Supplementary note: serial variants of a 76-residue minibinder against an Fe-S metabolism associated domain protein

The target is a member of the Fe-S metabolism associated domain subfamily from Actinomycetes; the sequence shown may be one domain of it.

Target sequence: MPPSIPLALAEIIDDFQALEEKERLQLLLEFSRTLPPLPDRLANHLELLEQVVECQSPLFLTIEKADDGAVQLFFSAPAEAPTTRGFASVLYEGLNGRSVAEILAVPDDMPENSV

Starting binder sequence: MKRRRRRRRGGGGSEADVVDAIFDLFEELYDLVADAAKRVGDDFEELLSDFDDFDFEAFMEPFAELLLRVLEDDDD

Predicted structure:
Amino acid sequence: MPPSIPLALAEIIDDFQALEEKERLQLLLEFSRTLPPLPDRLANHLELLEQVVECQSPLFLTIEKADDGAVQLFFSAPAEAPTTRGFASVLYEGLNGRSVAEILAVPDDMPENSV
Amino acid sequence: MKRRRRRRRGGGGSEADVVDAIFDLFEELYDLVADAAKRVGDDFEELLSDFDDFDFEAFMEPFAELLLRVLEDDDD
Repeated sequence: MPPSIPLALAEIIDDFQALEEKERLQLLLEFSRTLPPLPDRLANHLELLEQVVECQSPLFLTIEKADDGAVQLFFSAPAEAPTTRGFASVLYEGLNGRSVAEILAVPDDMPENSV
Repeated sequence: MKRRRRRRRGGGGSEADVVDAIFDLFEELYDLVADAAKRVGDDFEELLSDFDDFDFEAFMEPFAELLLRVLEDDDD
């Protein structure tokens, strides 16, 4: 049974919640370090991405559907923005590569106490 | 037990509910980090130098809109 997206993100939240305060910041920084870079086709064409202008560091993002139906997330933020990169990386880890059906896996009357 | 049941149906209502759930869970994550930054005090700037410049809603609103668009674009 594939986990729903809220369950996967809830597991990440549980990881943060289990840590002491400074360790939570360190964990986000670790996520920041793992954010994949943009592929060249997007890195050379940032006009194809949405720019989040409210953040002082420029954040660019887009979401695409791959040929196999997988949702693909693309983020760009500079290394000087570890918070932005960290949160982007968490979204990437929770959603990237999952199909639309997998993301939309809303329970259809299944029992709540079984997994 | 389920806290509520959802009717299965095609269309934007189901997609929007999922996006809202993702938004809410991510906001919970943001709150955990923000609380940690507040409690650590000035030392957090060595770890998350841009935290005071990060705007959760400015980050999540464009993301949620893009995600919803992709989820609703299920033609063929």

Every structure, contact and effect on binding described here comes from a structure prediction model's scoring of the interface, and none has been measured.

The first variant carries D43E and E65R. It is compared with the parent, meaning the best design so far, which is replaced only when a variant is predicted to bind better. In the starting design, binder Asp43, near the end of helix 1, and Glu65, on helix 3, make no lasting contact with the target. D43E/E65R: predicted binding holds steady versus the parent. Glu43 now forms a salt bridge with target Lys22, and Arg65 forms one with target Glu50. Charge pairs at an exposed surface often gain little over water, which may be why neither shows up as a benefit.

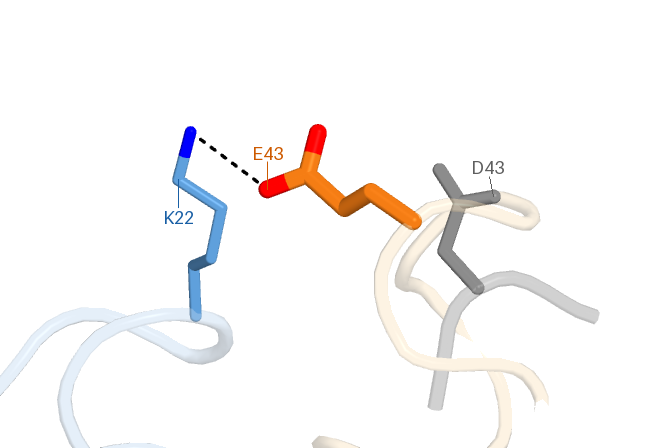
Close-up of D43E with target Lys22 in blue, the old side chain in gray and the new one in orange. The close-ups each come from a single predicted structure, whose polar contacts are dashed; the text counts only contacts that most of the models share.

The next variant combines L66R, on helix 3, with D74A, in the C-terminal loop. Leu66 packs against target Glu50, Leu61 and Ile63, while Asp74 only grazes Lys65. Model output for L66R/D74A: unaltered predicted binding to the target. Arg66 stays against Leu61 and Ile63 and adds a salt bridge with Glu50; Ala74 packs on Lys65 and Val100. Arginine's long carbon chain probably stands in for leucine here, while its charge suits the neighboring glutamate.

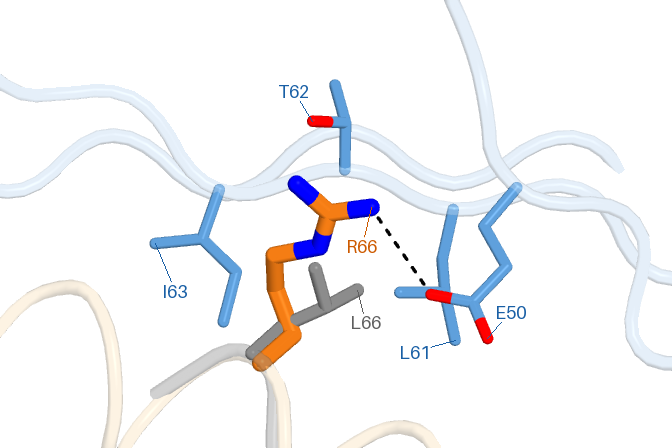
Close-up of L66R with target Glu50, Leu61, Thr62 and Ile63.

R6M lies in the N-terminal loop, where Arg6 has no lasting target contact, and F51Y lies on helix 2, where Phe51 brushes target Thr83. With R6M and F51Y, the predicted affinity of the binder for the target stays where it was. Met6 remains without a partner and Tyr51 touches Thr83 as lightly as before. The likely reason is simply that neither side chain carries much of the modelled interface.

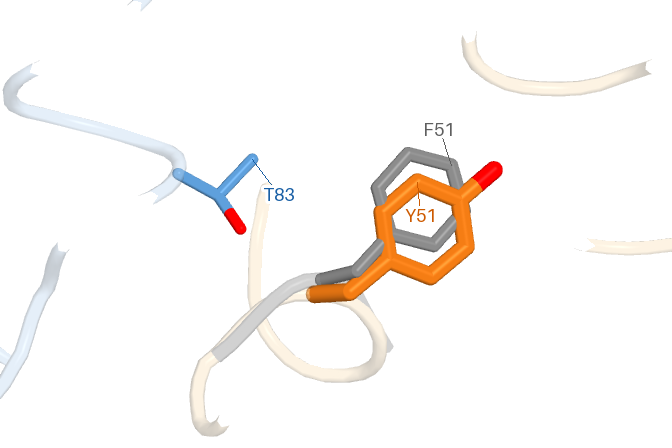
Close-up of F51Y with target Thr83.

L47E replaces a helix 2 leucine that packs on target Lys22, Leu25 and Gln26. L71I, on helix 3, alters a leucine resting on target Val100, Ile103 and Leu104. L47E/L71I: binding is predicted to hold steady versus the parent. Ile71 keeps all three partners, as expected of a side chain of equal size and greasiness. Glu47 keeps only a contact with Leu29, but binder Phe44 moves onto Lys22, Leu25 and Gln26, which may offset the loss.

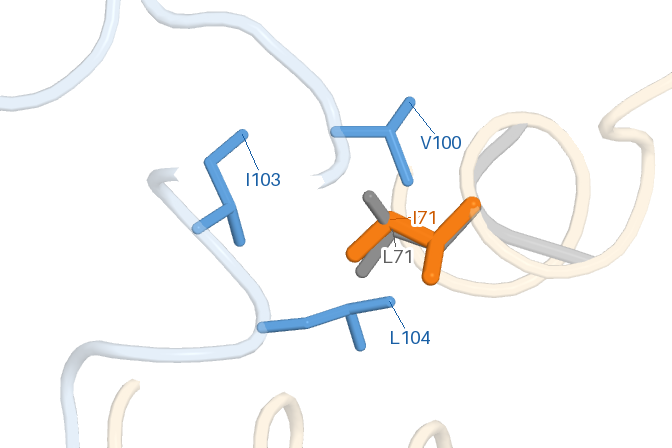
Close-up of L71I with target Val100, Ile103 and Leu104.

F44Y and L48Q come together in the next variant. Phe44, in the loop between helices 1 and 2, grazes target Leu25; Leu48, on helix 2, packs on Leu25, Leu28 and Pro82. Model output for F44Y/L48Q: unaltered predicted binding to the target. Tyr44 packs on Lys22 and Leu25 and hydrogen-bonds to Gln26, whereas Gln48 loses its target contacts. Tyrosine offers both a ring and a polar hydroxyl, so its new contacts may compensate for those lost at 48.

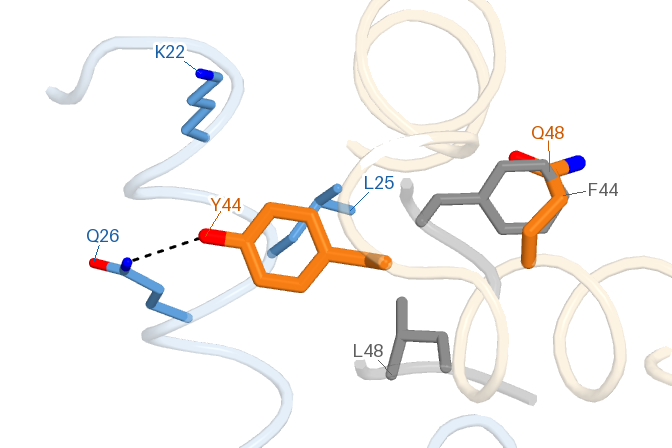
Close-up of L48Q and F44Y with target Lys22, Leu25 and Gln26.

In R8K/L25G, Arg8 of the N-terminal loop lightly touches target Asp108, and Leu25, on helix 1, packs on target Pro6 and Ile13. With these changes, the affinity of the binder for the target is predicted to stay where it was. Lys8 has no lasting contact and Gly25 merely brushes Ile13. Binder Leu32 gains contacts with Phe16 and Arg24, which may cover for the missing leucine.

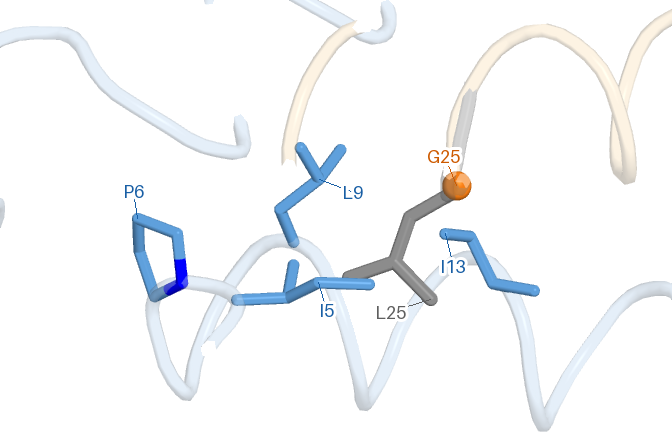
Close-up of L25G with target Ile5, Pro6, Leu9 and Ile13.

Three helix 1 changes follow: E15P, L25A and E28L. Glu15 packs on target Leu104, Leu25 on Pro6 and Ile13, and Glu28 on Ile13. E15P/L25A/E28L: predicted binding holds steady versus the parent. Pro15 keeps Leu104, Ala25 shifts to Ile5, and Leu28 only grazes Ile13 and Gln17. A greasier residue at 28 thus finds no firm partner, which may explain why it brings no visible gain.

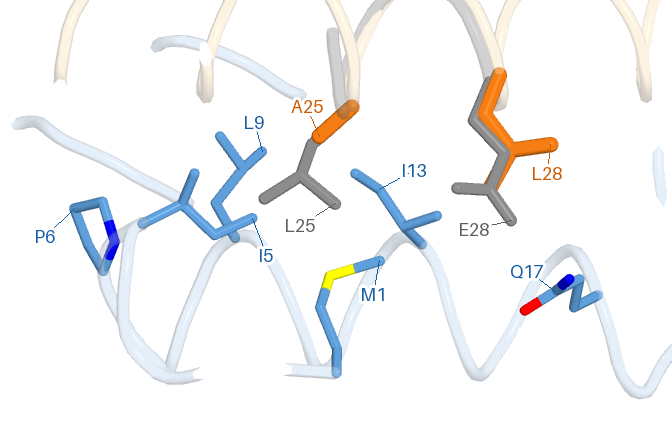
Close-up of L25A and E28L with target Met1, Ile5, Pro6, Leu9, Ile13 and Gln17.

S14D sits at the start of helix 1, where Ser14 grazes target Val106. F59L is on helix 3, where Phe59 packs on target Leu59, Phe87, Ala88 and Leu91. Model output for S14D/F59L: unaltered predicted binding to the target. Asp14 makes only a light touch on Leu104, and Leu59 of the binder keeps target Leu59, Phe87 and Leu91, giving up Ala88. Leucine probably remains large and nonpolar enough for this greasy patch.

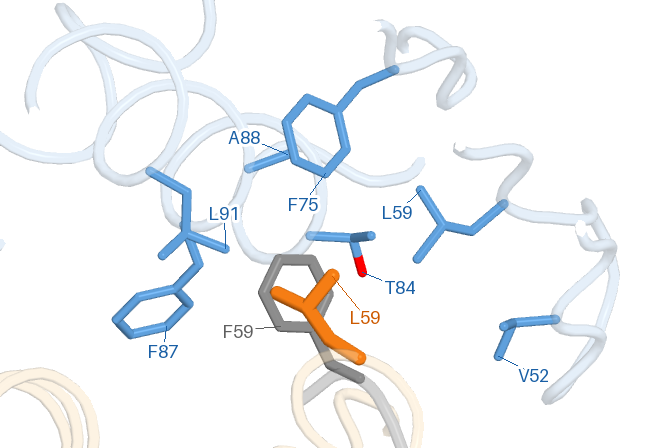
Close-up of F59L with target Val52, Leu59, Phe75, Thr84, Phe87, Ala88 and Leu91.

A21G, on helix 1, changes an alanine without lasting target contact, and F44Q revisits the loop phenylalanine that grazes target Leu25. With A21G and F44Q, the predicted affinity stays where it was. Gly21 brushes Ile5, and Gln44 packs on Leu25. Since the phenylalanine makes so little contact to begin with, losing its ring plausibly costs little.

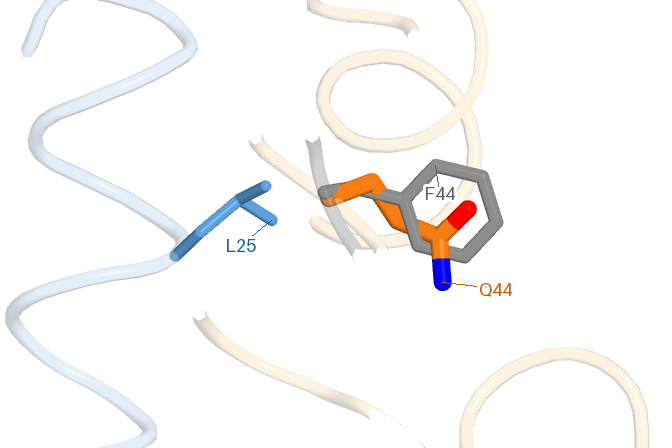
Close-up of F44Q with target Leu25.

L48A, A58S and F59H are made together. Leu48 packs on target Leu25, Leu28 and Pro82; Ala58, on helix 3, on Glu54; and Phe59 on Leu59, Phe87, Ala88 and Leu91. L48A/A58S/F59H: binding is predicted to deteriorate greatly versus the parent. The binder shifts on the target. Ala48 has no lasting contact, Ser58 keeps Glu54, and His59 keeps only Leu59. Putting a polar ring into a greasy patch may be the main fault, but the three changes are not separated.

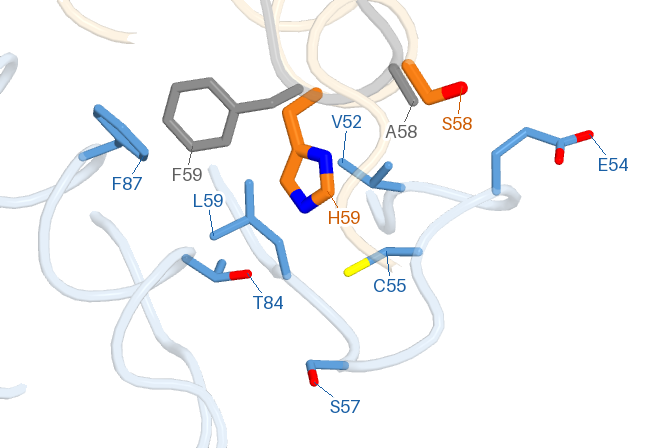
Close-up of F59H and A58S with target Val52, Glu54, Cys55, Ser57, Leu59, Thr84 and Phe87.

F44L and L71F are next. Phe44 grazes target Leu25, and Leu71 packs on Val100, Ile103 and Leu104. Model output for F44L/L71F: unaltered predicted binding to the target. Leu44 touches Leu25 just as lightly, and Phe71 retains all three partners. The site around 71 seems to ask for a nonpolar side chain without being strict about its shape.

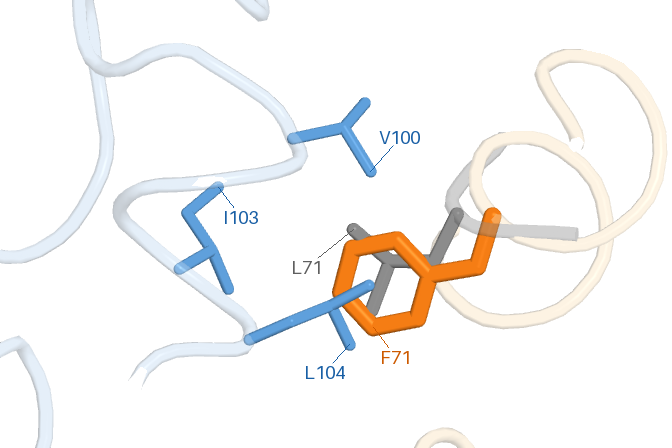
Close-up of L71F with target Val100, Ile103 and Leu104.

V33I and A37L both lie on helix 1. Val33 packs on target Phe16, Leu28 and Phe87, while Ala37 barely reaches Leu25. With V33I and A37L, the affinity of the binder for the target is predicted to rise. Ile33 packs on Phe16, Arg24, Leu25 and Leu28, though no longer on Phe87, and Leu37 packs on Leu25. Larger nonpolar side chains probably cover this greasy surface better, but the two changes are not tested apart. Both are carried forward in the new parent.

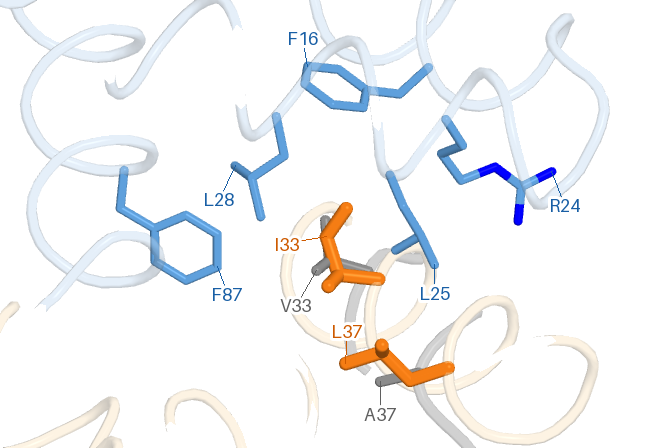
Close-up of V33I and A37L with target Phe16, Arg24, Leu25, Leu28 and Phe87.

A21M and E28Y are added to this parent, in which Ala21 grazes target Met110 and Glu28 packs on Ile13. A21M/E28Y: predicted binding holds steady versus the parent. Met21 has no lasting contact. Tyr28 keeps Ile13, packs on Gln17 and hydrogen-bonds to it. The contacts do not show why these additions bring no gain; binder Phe26 and Phe56 each lose a contact, which may offset them.

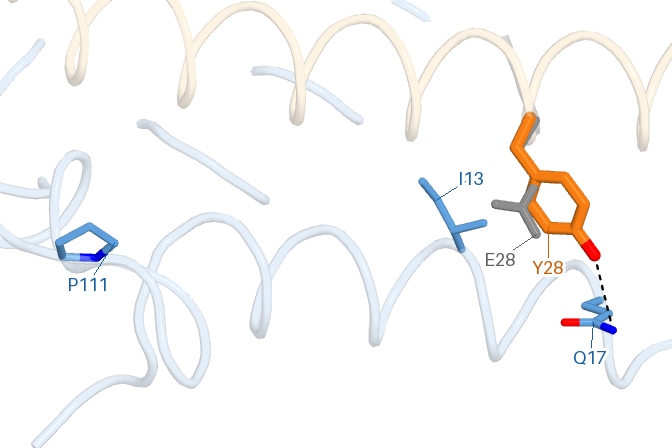
Close-up of E28Y with target Ile13, Gln17 and Pro111.

L25Y and D50K come next. In this parent Leu25 packs on target Leu9 and Ala10, and Asp50, on helix 2, packs on Ala81 and Pro82 and hydrogen-bonds to both the side chain and the backbone of Thr83. Model output for L25Y/D50K: impaired predicted binding to the target. Tyr25 turns to Ile5 and Ile13. Lys50 loses the Thr83 hydrogen bonds, packs on Leu29 and lies near the like charge of target Arg33. That loss and repulsion are a plausible cause, though L25Y may contribute.

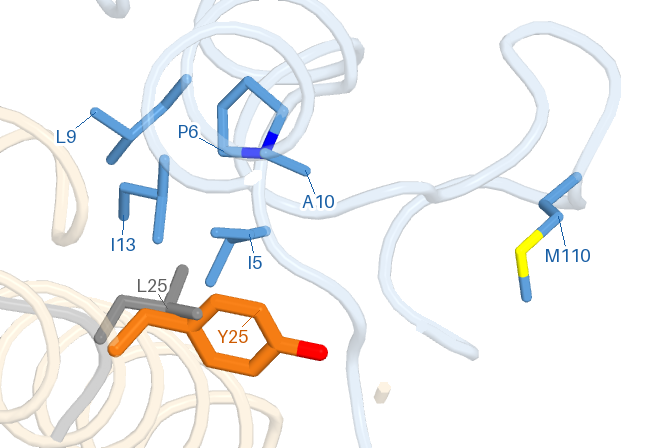
Close-up of L25Y with target Ile5, Pro6, Leu9, Ala10, Ile13 and Met110.

L25A, F26M and D35E are all on helix 1. Leu25 packs on target Leu9 and Ala10, Phe26 on Leu9, Phe87, Val90 and Leu91, and Asp35 sits near the like charge of Glu21. With these three changes, the predicted affinity of the binder for the target rises. Ala25 only brushes Ile5 and Ile13, Met26 keeps Phe87, Val90 and Leu91, and Glu35 grazes Arg24. Relief of the repulsion near Glu21 may help, but the contacts do not settle which change matters. All three join V33I and A37L in the new parent.

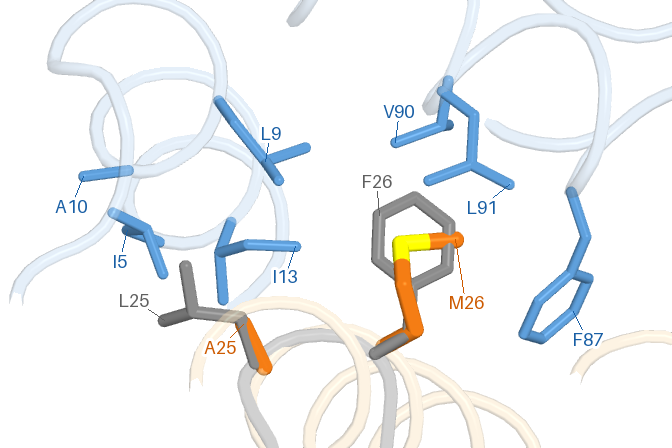
Close-up of F26M and L25A with target Ile5, Leu9, Ala10, Ile13, Phe87, Val90 and Leu91.

E28D and L32E, also on helix 1, alter a glutamate that packs on target Ile13 and a leucine that packs on Phe16, Gln17 and Arg24, with a backbone hydrogen bond to Arg24. E28D/L32E: binding is predicted to hold steady versus the parent. Asp28 has no lasting contact; Glu32 keeps Gln17 and forms a salt bridge with Arg24. This opposite-charge pairing may make up for the lost packing.

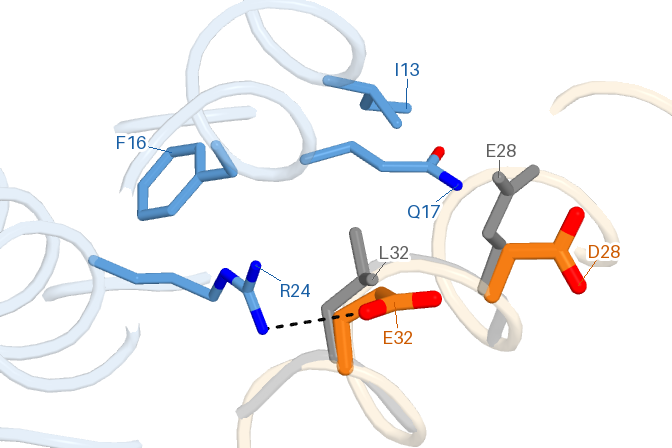
Close-up of L32E and E28D with target Ile13, Phe16, Gln17 and Arg24.

M26E and Y30D place two acids on helix 1. Met26 packs on target Phe87, Val90 and Leu91, and Tyr30 packs on Phe87. Model output for M26E/Y30D: severely impaired predicted binding to the target. The model no longer places the binder with confidence, so the new contacts cannot be read. Burying negative charge against a nonpolar patch is the likely reason, with the two changes unseparated.

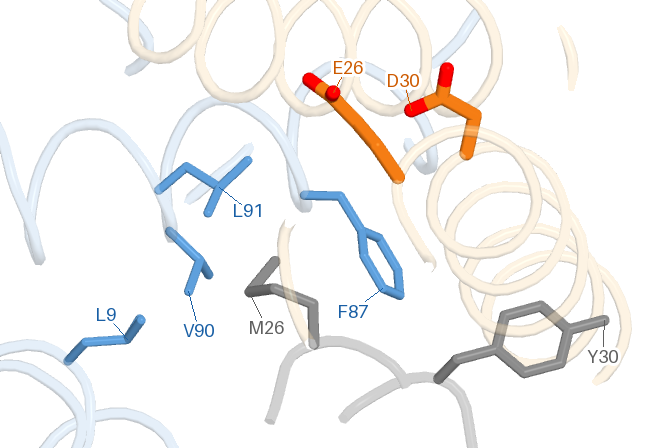
Close-up of M26E and Y30D with target Leu9, Phe87, Val90 and Leu91.

A36I, F59I and V70F form another triple. Ala36, on helix 1, packs on target Glu21 and Leu25; Phe59 on Leu59, Phe75, Thr84, Phe87, Ala88 and Leu91; and Val70, on helix 3, on Ile63. With A36I, F59I and V70F, the predicted affinity falls. Ile36 adds Arg24, and Phe70 adds Glu64, Lys65 and Val71, but Ile59 keeps only Leu59 and Thr84. The lost aromatic contacts at 59 may outweigh the gains, though no variant isolates them.

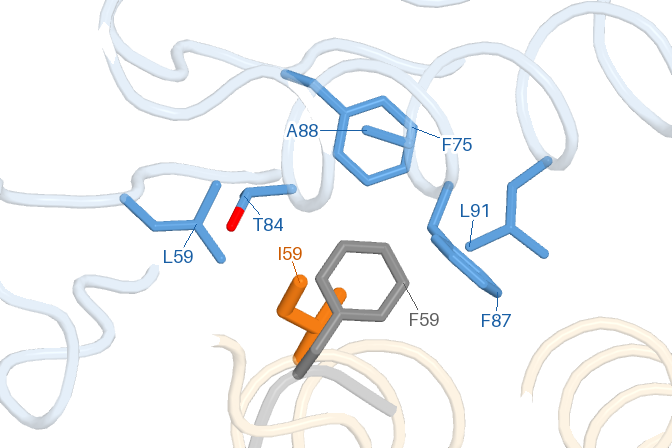
Close-up of F59I with target Leu59, Phe75, Thr84, Phe87, Ala88 and Leu91.

The best design overall is therefore the parent carrying V33I, A37L, L25A, F26M and D35E, which is predicted to bind better than the starting design.

Final binder sequence: MKRRRRRRRGGGGSEADVVDAIFDAMEELYDLIAEALKRVGDDFEELLSDFDDFDFEAFMEPFAELLLRVLEDDDD

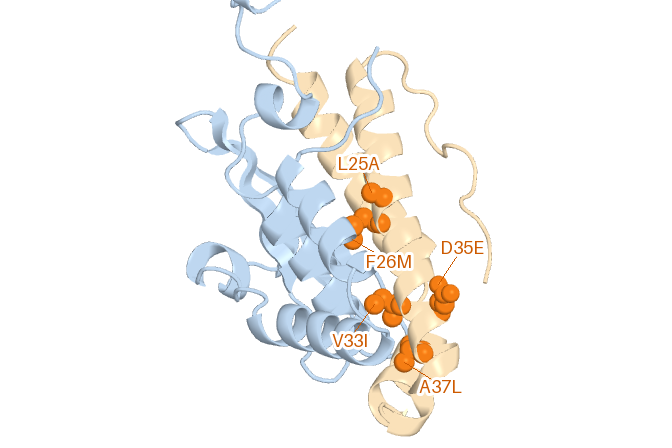
The whole final complex, with the target in pale blue, the binder in pale orange and the side chains that differ from the start as orange spheres.

Taken together, the predictions favor a binder that lays nonpolar side chains along the target's greasy surface. On helix 1, position 26 appears to need a large nonpolar residue, methionine or phenylalanine, against Phe87, Val90 and Leu91, with Tyr30 beside it; acids at both positions go with a collapse of the predicted interface. Isoleucine at 33 and leucine at 37 are favored as a pair over Phe16 and Leu25. On helix 3, position 59 does best as phenylalanine or leucine, since histidine and isoleucine both appear in weakened variants, each alongside other changes. Position 71 accepts leucine, isoleucine or phenylalanine. Phe63 has many nonpolar contacts in the final model but is never varied, so its importance is only inferred.

Polar groups are favored where the target offers a partner. Asp50 is worth keeping for its hydrogen bonds to Thr83, and lysine there is best avoided, although it is tested only together with L25Y. Glutamate at 32 can pair with Arg24, and arginine at 66 with Glu50, without a predicted loss or gain. Positions 28 and 44 tolerate varied side chains, and 25 tolerates glycine or alanine, so these are poor places to expect large gains. What to avoid is charge facing the Phe87 patch, a polar ring at 59, and any assumption that more contacts must mean tighter predicted binding.